Side-chain replacements in a minibinder against a Leptospira PF13036 family protein

The starting design is a 66-residue minibinder that lays its first strand alongside a strand of the target, a PF13036 family protein from Leptospira. Its side chains also reach a neighbouring target helix, while its own helices rest against the target's sheet.

Target sequence: MGGGSSSPPSDRAGILYSHILSCQTHEPPPNSTKMRILFLPLFLSYFYVSCSTVSYHKTDKAKPTKQWGVLEVKETVRNMSHSLSTYYKTDLKTGYLEWKSLQNSTSEHIDTKLITNEILNQLTKDKVPFVDTSIREEATTEIAFGKTGMVSADSRLSVGKFKSPSHKIKGEINEVVNYEAGSRIQYITVTLFLVSLETNQIVWSEQTNFLKTSRVEGYGL

Starting binder: SSEDYRALHDYLKKIVPDSDPGEVLIIFNPKSDSLEYYNSNGQLVELSDEDAETLKQFMKKLFGLN

Co-folded model of the target and the binder:
């Protein structure tokens, strides 16, 4: 009838008790020896490391900005990657994708490479297959080097394993700006297309629209 | 048109009177028919189904999406 419920008291001095508990810091159960309790300084250092990885920043809750910002990037990536991944899995089912372009046709500085890289990252996590044909020359050179006999057979690259892209992704970011009653009203559209290389057909498209308003600051000019 | 933007602005003042409609973000995805409204403090505004649908119709008209 083992009453092995000897919970050591959590008599830890310090302001961080509630933070330690709410951080879900792992606290290994003691081996019921008092000597292990005397390692409190090491245990407290363990809590500090855990707390420093969970801090409040404004970046956790993005706010609208006058210009293209984090909310627009996050929603574009989410919507485009979800829509394309769903289309691949339900309709297309085969083939290899490659980025063609994302063109910024707005007056804003928009990091289109950030957007395309994040969409690519989400799509590859979803097992949507991609190819990168930009490395073909280097890969071809390495294959040819393997034929010289200077590369071991177990690491030598094989001929005929390249995958060709079947579809290209292209897109554009467009804007229209209007001024009304002391407000700047900006309409932004992000559109992606998936184009079949074999048929030249657009087989999928997706659009995300943003309406941004901001006050015209200054003296009312 | 400026009339369409004015009507949208007046509608936003009506449904979110405690927010300044001059510094907001509206996100509209036509294919999934989803809309989000962020006020000037970055808060996602909970819209009734009726208000959300009305706002979607404004967005569709402004963007030429039907």
């Amino acid at each position: 009838m083992g009453g092995g419920s000897s919970s050591p008291p959590s008599d830890r001095a310090g302001i961080l008790y509630s933070h330690i508990l709410s951080c879900q810091t792992h606290e290994p159960p003691p081996n019921s020896t008092k000597m292990r309790i005397l390692f409190l300084p090491l245990f407290l250092s363990y809590f500090y490391v855990s707390c420093s990885t969970v801090s409040y920043h404004k970046t956790d809750k993005a706010k609208p900005t006058k210009q293209w910002g984090v909310l627009e990037v996050k929603e574009t990536v989410r919507n485009m990657s979800h829509s394309l991944s769903t289309y691949y899995k339900t309709d297309l089912k085969t083939g290899y994708l490659e980025w063609k372009s994302l063109q910024n046709s707005t007056s804003e500085h928009i990091d289109t490479k950030l957007i395309t890289n994040e969409i690519l990252n989400q799509l590859t996590k979803d097992k949507v297959p991609f190819v990168d044909t930009s490395i073909r020359e280097e890969a071809t050179t390495e294959i040819a080097f393997g034929k010289t006999g200077m590369v071991s057979a177990d690491s030598r690259l094989s001929v005929g394993k390249f995958k060709s892209p079947s579809h290209k992704i292209k897109g554009e970011i467009n804007e229209v700006v209007n001024y009304e009653a002391g407000s700047r009203i900006q309409y932004i559209t992000v559109t992606l297309f998936l184009v079949s290389l074999e048929t030249n057909q657009i087989v999928w498209s997706e659009q995300t629209n943003f309406l941004k308003t901001s006050r015209v600051e200054g003296y009312g000019l | 048109s400026s009339e369409d933007y004015r009507a949208l602005h007046d509608y936003l003042k009506k449904i979110v009177p405690d927010s300044d409609p001059g510094e907001v973000l509206i996100i509209f995805n036509p294919k999934s028919d989803s809309l989000e409204y962020y006020n000037s403090n970055g808060q996602l505004v909970e819209l009734s189904d009726e208000d959300a649908e009305t706002l979607k119709q404004f967005m569709k008209k402004l963007f030429g999406l039907n």

Binder V24, I26 and F28 form backbone hydrogen bonds with target T213, L211 and N209. Between them, binder L25 and I27 lie against target F210 and the helix, and binder N29 hydrogen-bonds to target E75, N79 and T208. All structures and binding effects here are computed estimates that await experimental testing. Each mutant is compared with the baseline, the best design so far, and its replacements are kept only if it ranks higher.

1. Does S2T/E36F loosen the binder's hold on the target? Result: Yes, the predicted hold is weaker. Binder F36 removes a like-charge pairing with target E75 but finds no lasting partner, and T2, like serine, only grazes target E180. The binder shifts and its N29 loses the hydrogen bond to target N79, which may outweigh the relief from repulsion.

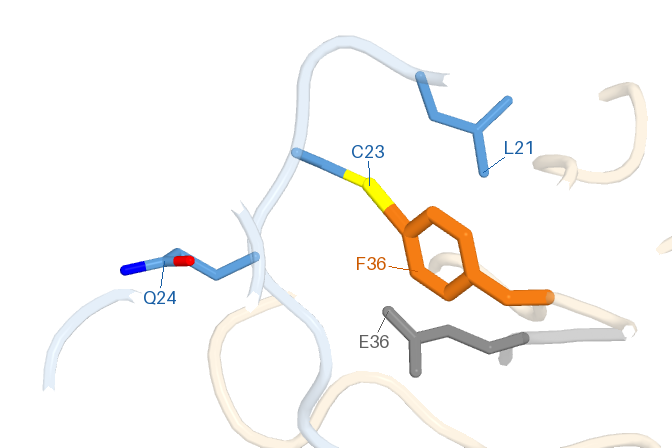
E36F near target L21, C23 and Q24, with the old binder overlaid on the new pose, the old side chain gray, the new one orange and target residues blue. These views use one predicted model apiece and draw its polar contacts as dashes; the text goes by what most predictions agree on, which may be fewer bonds.

2. Is E23R a favourable change for binding? Result: It is predicted to be neutral. The arginine rests against target T65 and S214, but its backbone no longer bonds to target T213. Charge alone seems to matter little at this loop position.

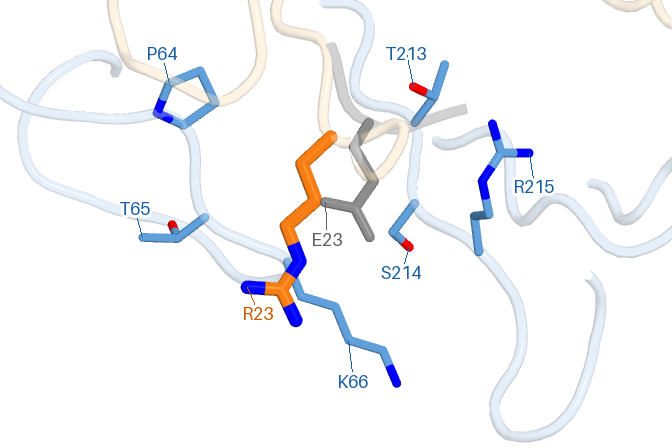
E23R among target T65, T213 and S214.

3. Is L25K a gain-of-affinity replacement? Result: No, predicted affinity falls. The leucine nestles among target P64, L71, E72, F210 and K212. Lysine gains a salt bridge to target E72 and hydrogen bonds to the target backbone, but leaves P64 and F210. The new polar bonds apparently cannot repay the lost hydrophobic packing.

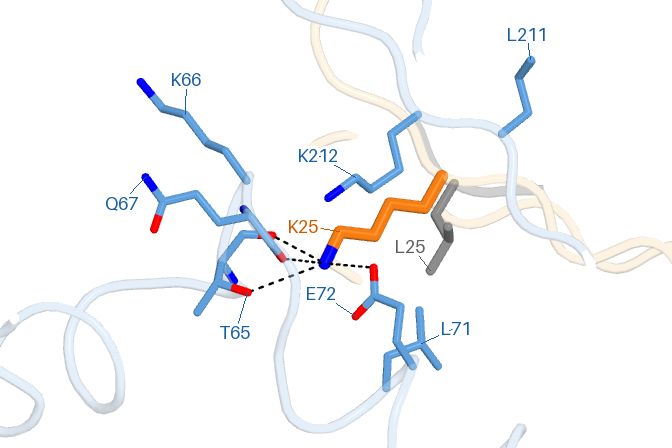
L25K among target T65, Q67, L71, E72 and K212.

4. With L8Y/N29F/Y38F, would the binder hold on more firmly? Result: No, far less firmly in the model. Binder F29 lies against the target helix but cannot make asparagine's hydrogen bonds to target E75, N79 and T208. Binder Y8 bonds to target T213, F38 stays on target L71, and the strand pairing slips. Losing the N29 network is a plausible cause, though it is not tested alone.

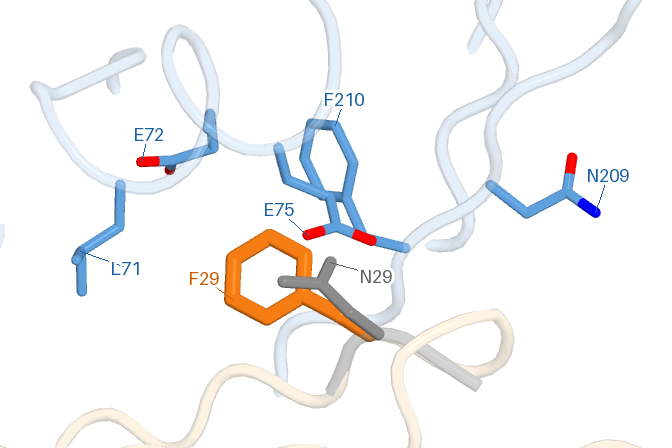
N29F beside target L71, E72, E75 and F210, with the old binder overlaid.

5. Does E23M/I27K weaken the binder's hold? Result: Yes, the computed hold is reduced. Binder M23 spreads over target P64, T65 and K66, and K27 adds a salt bridge to target E75. However, the binder moves, and its Y5 and Y38 lose target I185 and L71, respectively. Placing a charge against target F210 may also be costly.

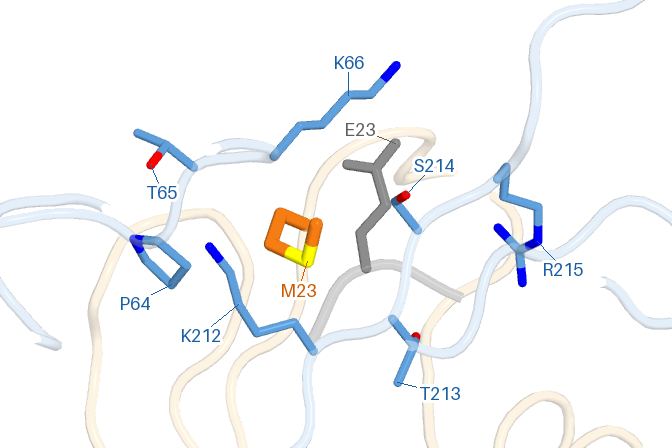
E23M among target P64, T65, K66 and K212.

6. Does G22Q/I27Q favour binding? Result: No, it is predicted to be unfavourable. Binder Q22 leans on target R215 but gives up glycine's backbone bonds to target T213, S214 and R215. Binder Q27 puts a polar amide against target F210, where isoleucine offers hydrocarbon. Either could explain the decline.

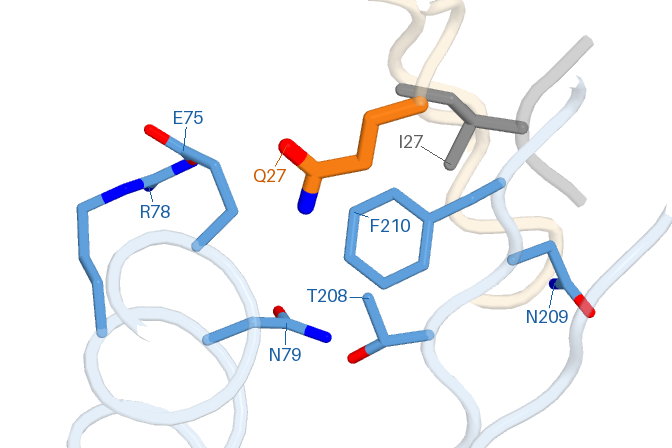
I27Q beside target E75, T208 and F210.

7. Does D20N/I27M/M59A raise affinity? Result: No, modelled affinity drops. Binder M27 keeps isoleucine's partners and adds target L71, but the short A59 no longer reaches target L211, and N20 loses a faint contact with target R215. Thinner packing around that leucine may contribute.

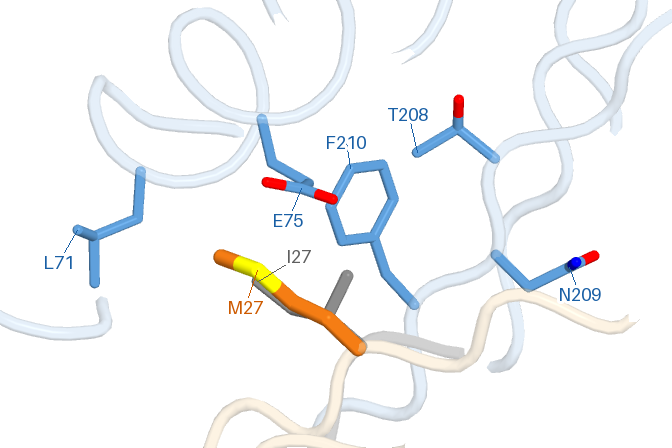
I27M beside target L71, E75 and F210.

8. Would Y5N give the binder a firmer hold? Result: Yes, a firmer hold is predicted, and this mutant becomes the baseline. The tyrosine bonds to target N178 and lies against I185. The smaller asparagine fits among target N178, E180 and Y187, hydrogen-bonding to the last, while binder H9 gains a bond to the backbone of target E180. These polar contacts probably account for the gain.

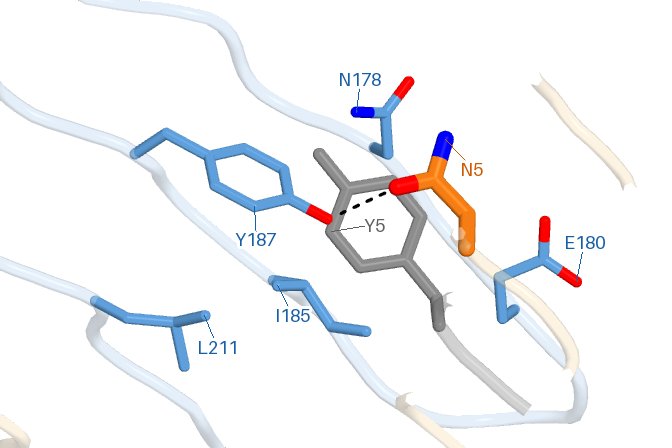
Y5N among target N178, E180, I185 and Y187.

9. Does N5Y/N29R/G42Y reduce the hold on the target? Result: Yes, the predicted hold is greatly reduced. Binder R29 trades asparagine's hydrogen bonds for a salt bridge with target E75, and sits near the like-charged target R78. Binder Y5 loses the bond to target Y187, Y42 meets target L71, and the pose changes. Disrupting N29 is again a likely contributor.

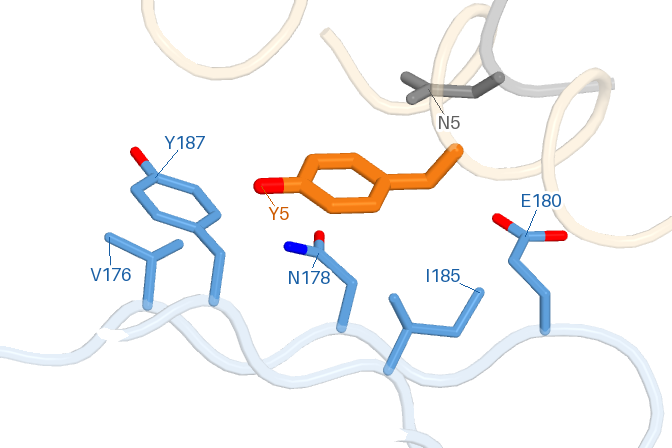
N5Y among target N178, I185 and Y187.

10. Is G22N favourable for binding? Result: It is computed to be neither helpful nor harmful. In this baseline, the glycine only brushes target T213. Asparagine bonds to target S183 and the S214 backbone, and binder D20 gains a salt bridge to target R215. Binder H9 loses its grip on target E180, so the changes may cancel.

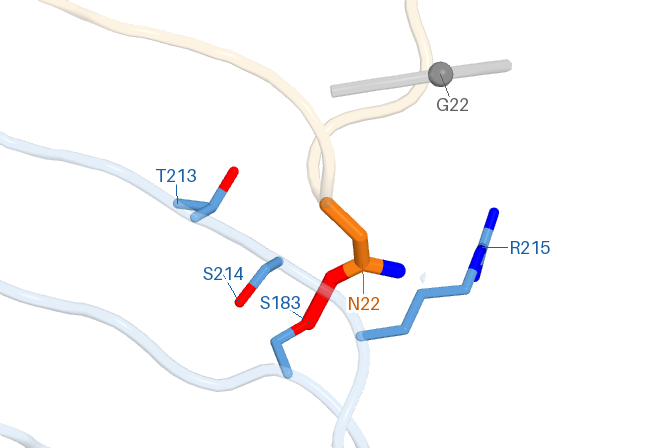
G22N near target S183, S214 and R215, with the old binder overlaid.

11. Does E23V/Q43E bring a gain in affinity? Result: Yes, predicted affinity improves, and both replacements join Y5N in the baseline. Binder V23 stays against target P64, T65 and K66, exchanging target S214 for K212. Binder E43 just reaches target K61, whereas glutamine has no stable partner. Nonpolar packing or weak charge attraction could help, but this mutant cannot separate them.

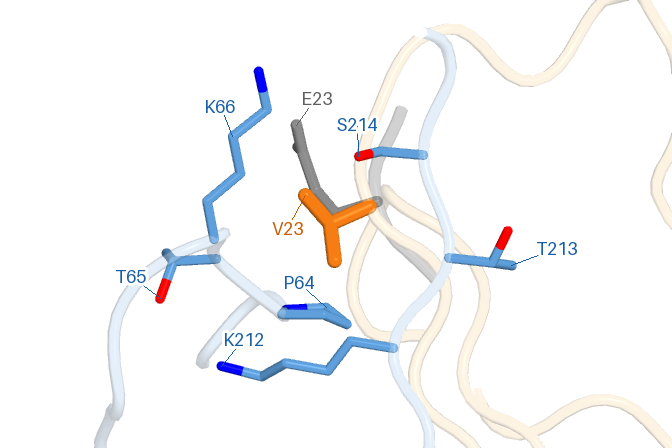
E23V among target P64, T65, K66 and K212.

12. With N5Y/G22N/N41Y, would the binder grip more firmly? Result: No, less firmly by prediction. Binder Y5 bonds to target N178 in place of Y187, while N22 and Y41, like their predecessors, hardly engage the target. Binder V23 and P30 lose target K212 and Q207, respectively, so the added bulk seems to buy little.

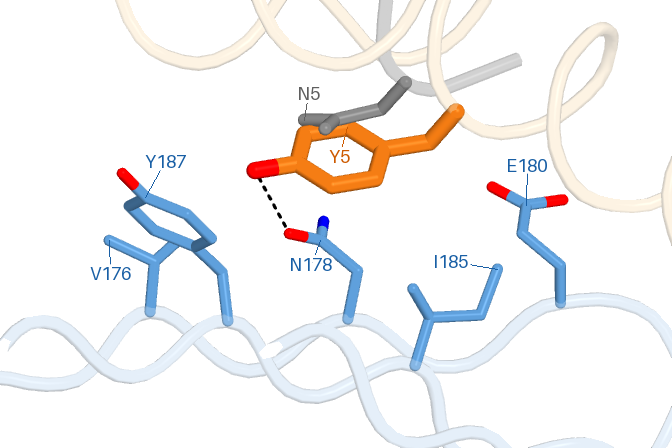
N5Y near target N178, E180 and Y187.

13. Does N39Y/F63H/L65N loosen the hold? Result: Yes, the modelled hold is much weaker. Binder F63 rests on target Y187 and N209, whereas histidine bonds to N209 and leaves the aromatic ring. Binder Y39 remains peripheral, and N65 loses leucine's light contacts. The binder shifts, breaking the backbone pairing of its F28 with target N209, which suggests that hydrophobic support from the second helix steadies the strand.

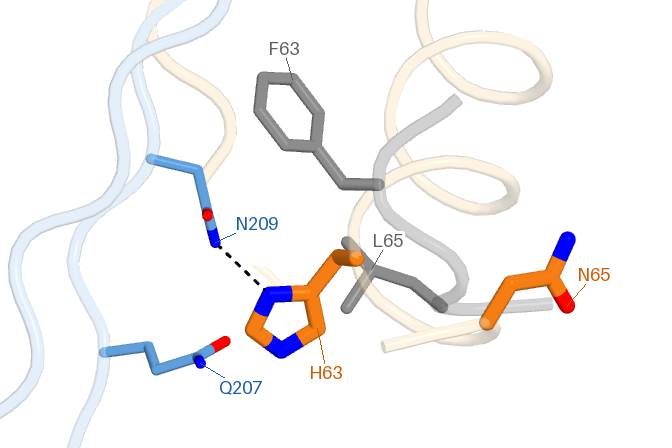
F63H/L65N near target Q207 and N209, with the old binder overlaid.

14. Is L12Y a favourable replacement? Result: No, the prediction is unfavourable. The leucine touches target T213, while tyrosine makes no lasting contact. Binder V24 also loses its packing on that threonine, and binder H9 releases target E180. The larger ring may fit poorly here.

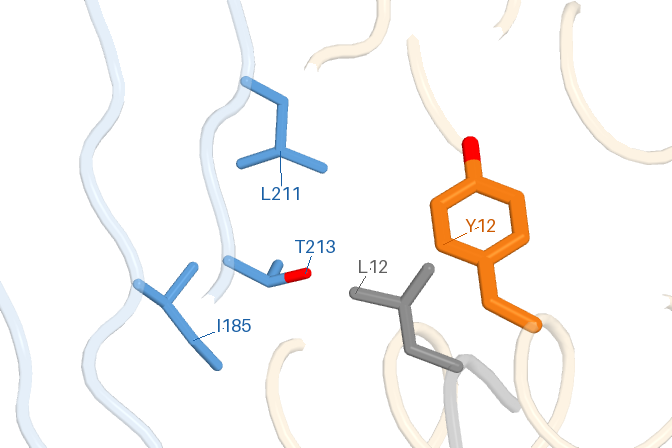
L12Y near target I185, L211 and T213.

15. Does G22S/I27Q increase affinity? Result: No, computed affinity falls sharply. Binder S22 is about as loosely engaged as glycine. Binder Q27 still meets target E75 and F210 and now reaches T208, while binder N29 loses its bonds to target E75 and T208. The glutamine may be disturbing its neighbour's network.

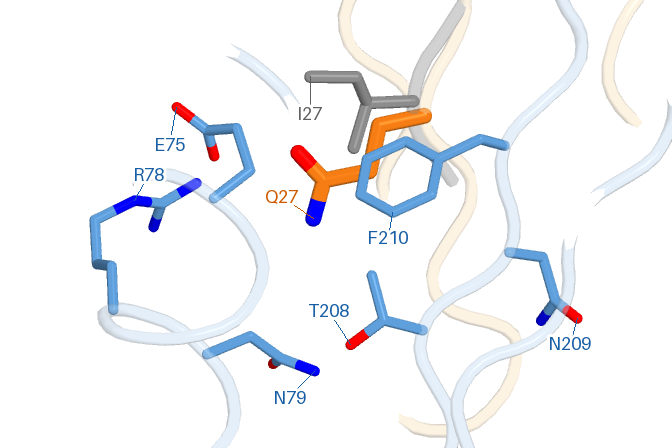
I27Q among target E75, N79, T208 and F210.

16. Would N5Q/V23Y make the hold firmer? Result: No, it is expected to be about as firm as before. Binder Q5 bonds to target N178 instead of Y187, and Y23 adds target T213 and S214 to valine's partners. Binder H9 loses its bond to target E180, perhaps offsetting the broader contact.

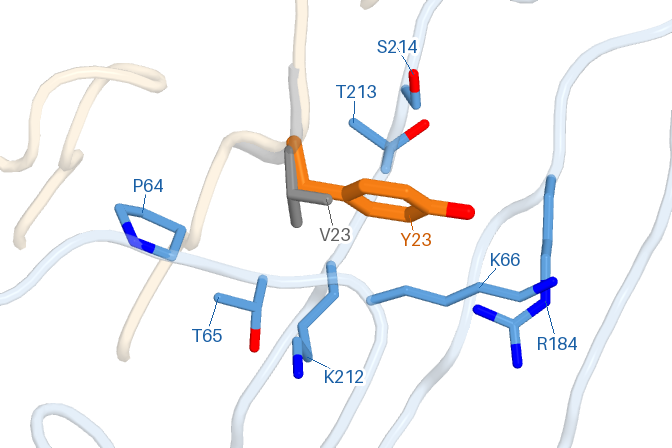
V23Y among target P64, K66, K212 and S214, with the old binder overlaid.

17. Does R6A reduce the binder's hold? Result: No, the predicted hold is essentially unaffected. In this baseline the arginine only skims target E180, as does alanine, so there is apparently little to lose.

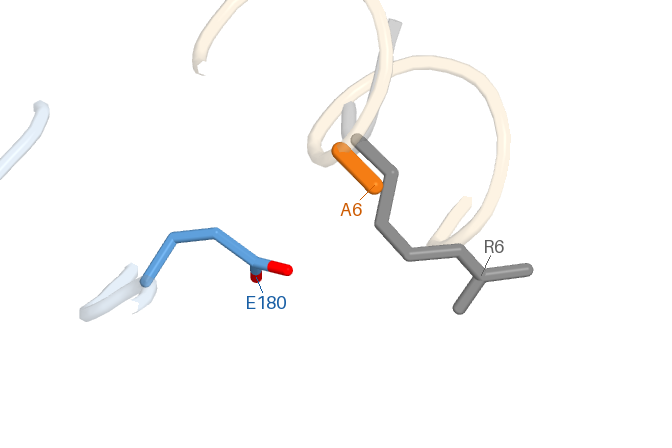
R6A near target E180.

18. Is N5Y/G22N/V23E a favourable change? Result: Yes, it is predicted to be favourable and becomes the baseline. Binder N22 replaces glycine's faint contacts with a hydrogen bond to target S183 and backbone bonds to target T213, S214 and R215. Binder E23 trades valine's packing for a backbone bond to target T213, and Y5 leaves target Y187 to lie on E180, I185 and T213. Binder D20 also pairs with target R215. Since N5Y/G22N appears in mutant 12 too, its value seems to depend on the accompanying residues.

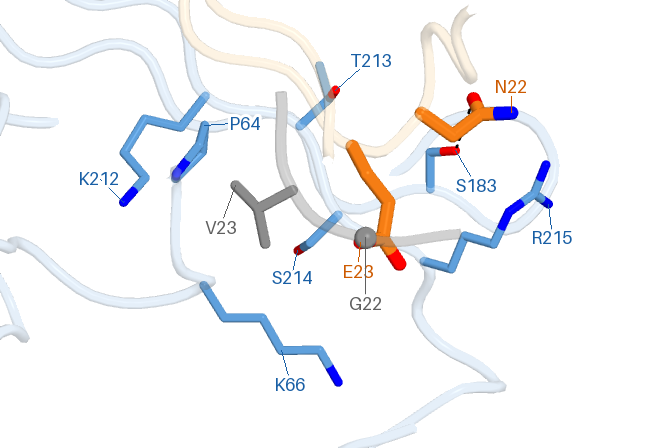
G22N/V23E near target S183, T213, S214 and R215.

The best design overall is mutant 18: SSEDYRALHDYLKKIVPDSDPNEVLIIFNPKSDSLEYYNSNGELVELSDEDAETLKQFMKKLFGLN

Positions 5 and 23 are back to their starting residues, leaving G22N/Q43E as the net change. This design is predicted to bind far better than the start, and its interface is modelled with confidence.

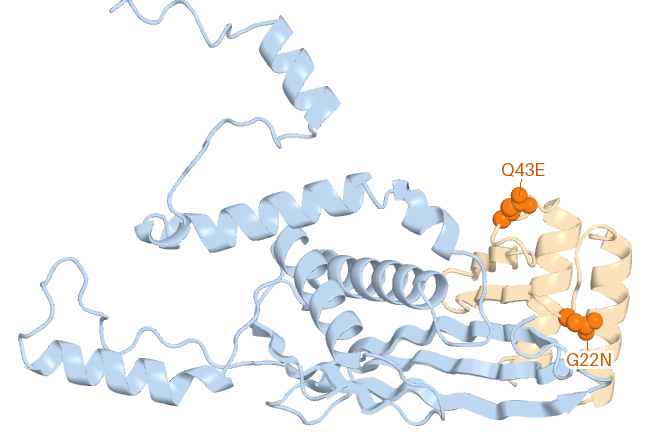
The final complex, with the target pale blue, the binder pale orange and the G22N/Q43E side chains as orange spheres.

The predictions favour a binder whose V24, I26 and F28 pair with the target strand from N209 to T213. That binder strand does best with hydrophobic L25 and I27 against target F210, and with the small amide of N29 bonding to target E75, N79 and T208. Nonpolar binder L12, M59 and F63 appear to support it, although positions 27, 29, 59 and 63 are tested only in combinations.

In the binder's loop, the models favour N22 reaching target S183 and D20 pairing with target R215, given suitable neighbours. An acidic residue at binder position 43 may help, and positions 5 and 23 accept different side chains depending on context. The predictions argue against polar or charged groups at binder positions 25, 27 and 63, extra bulk at 12 or 29, and salt bridges gained at the expense of hydrophobic packing.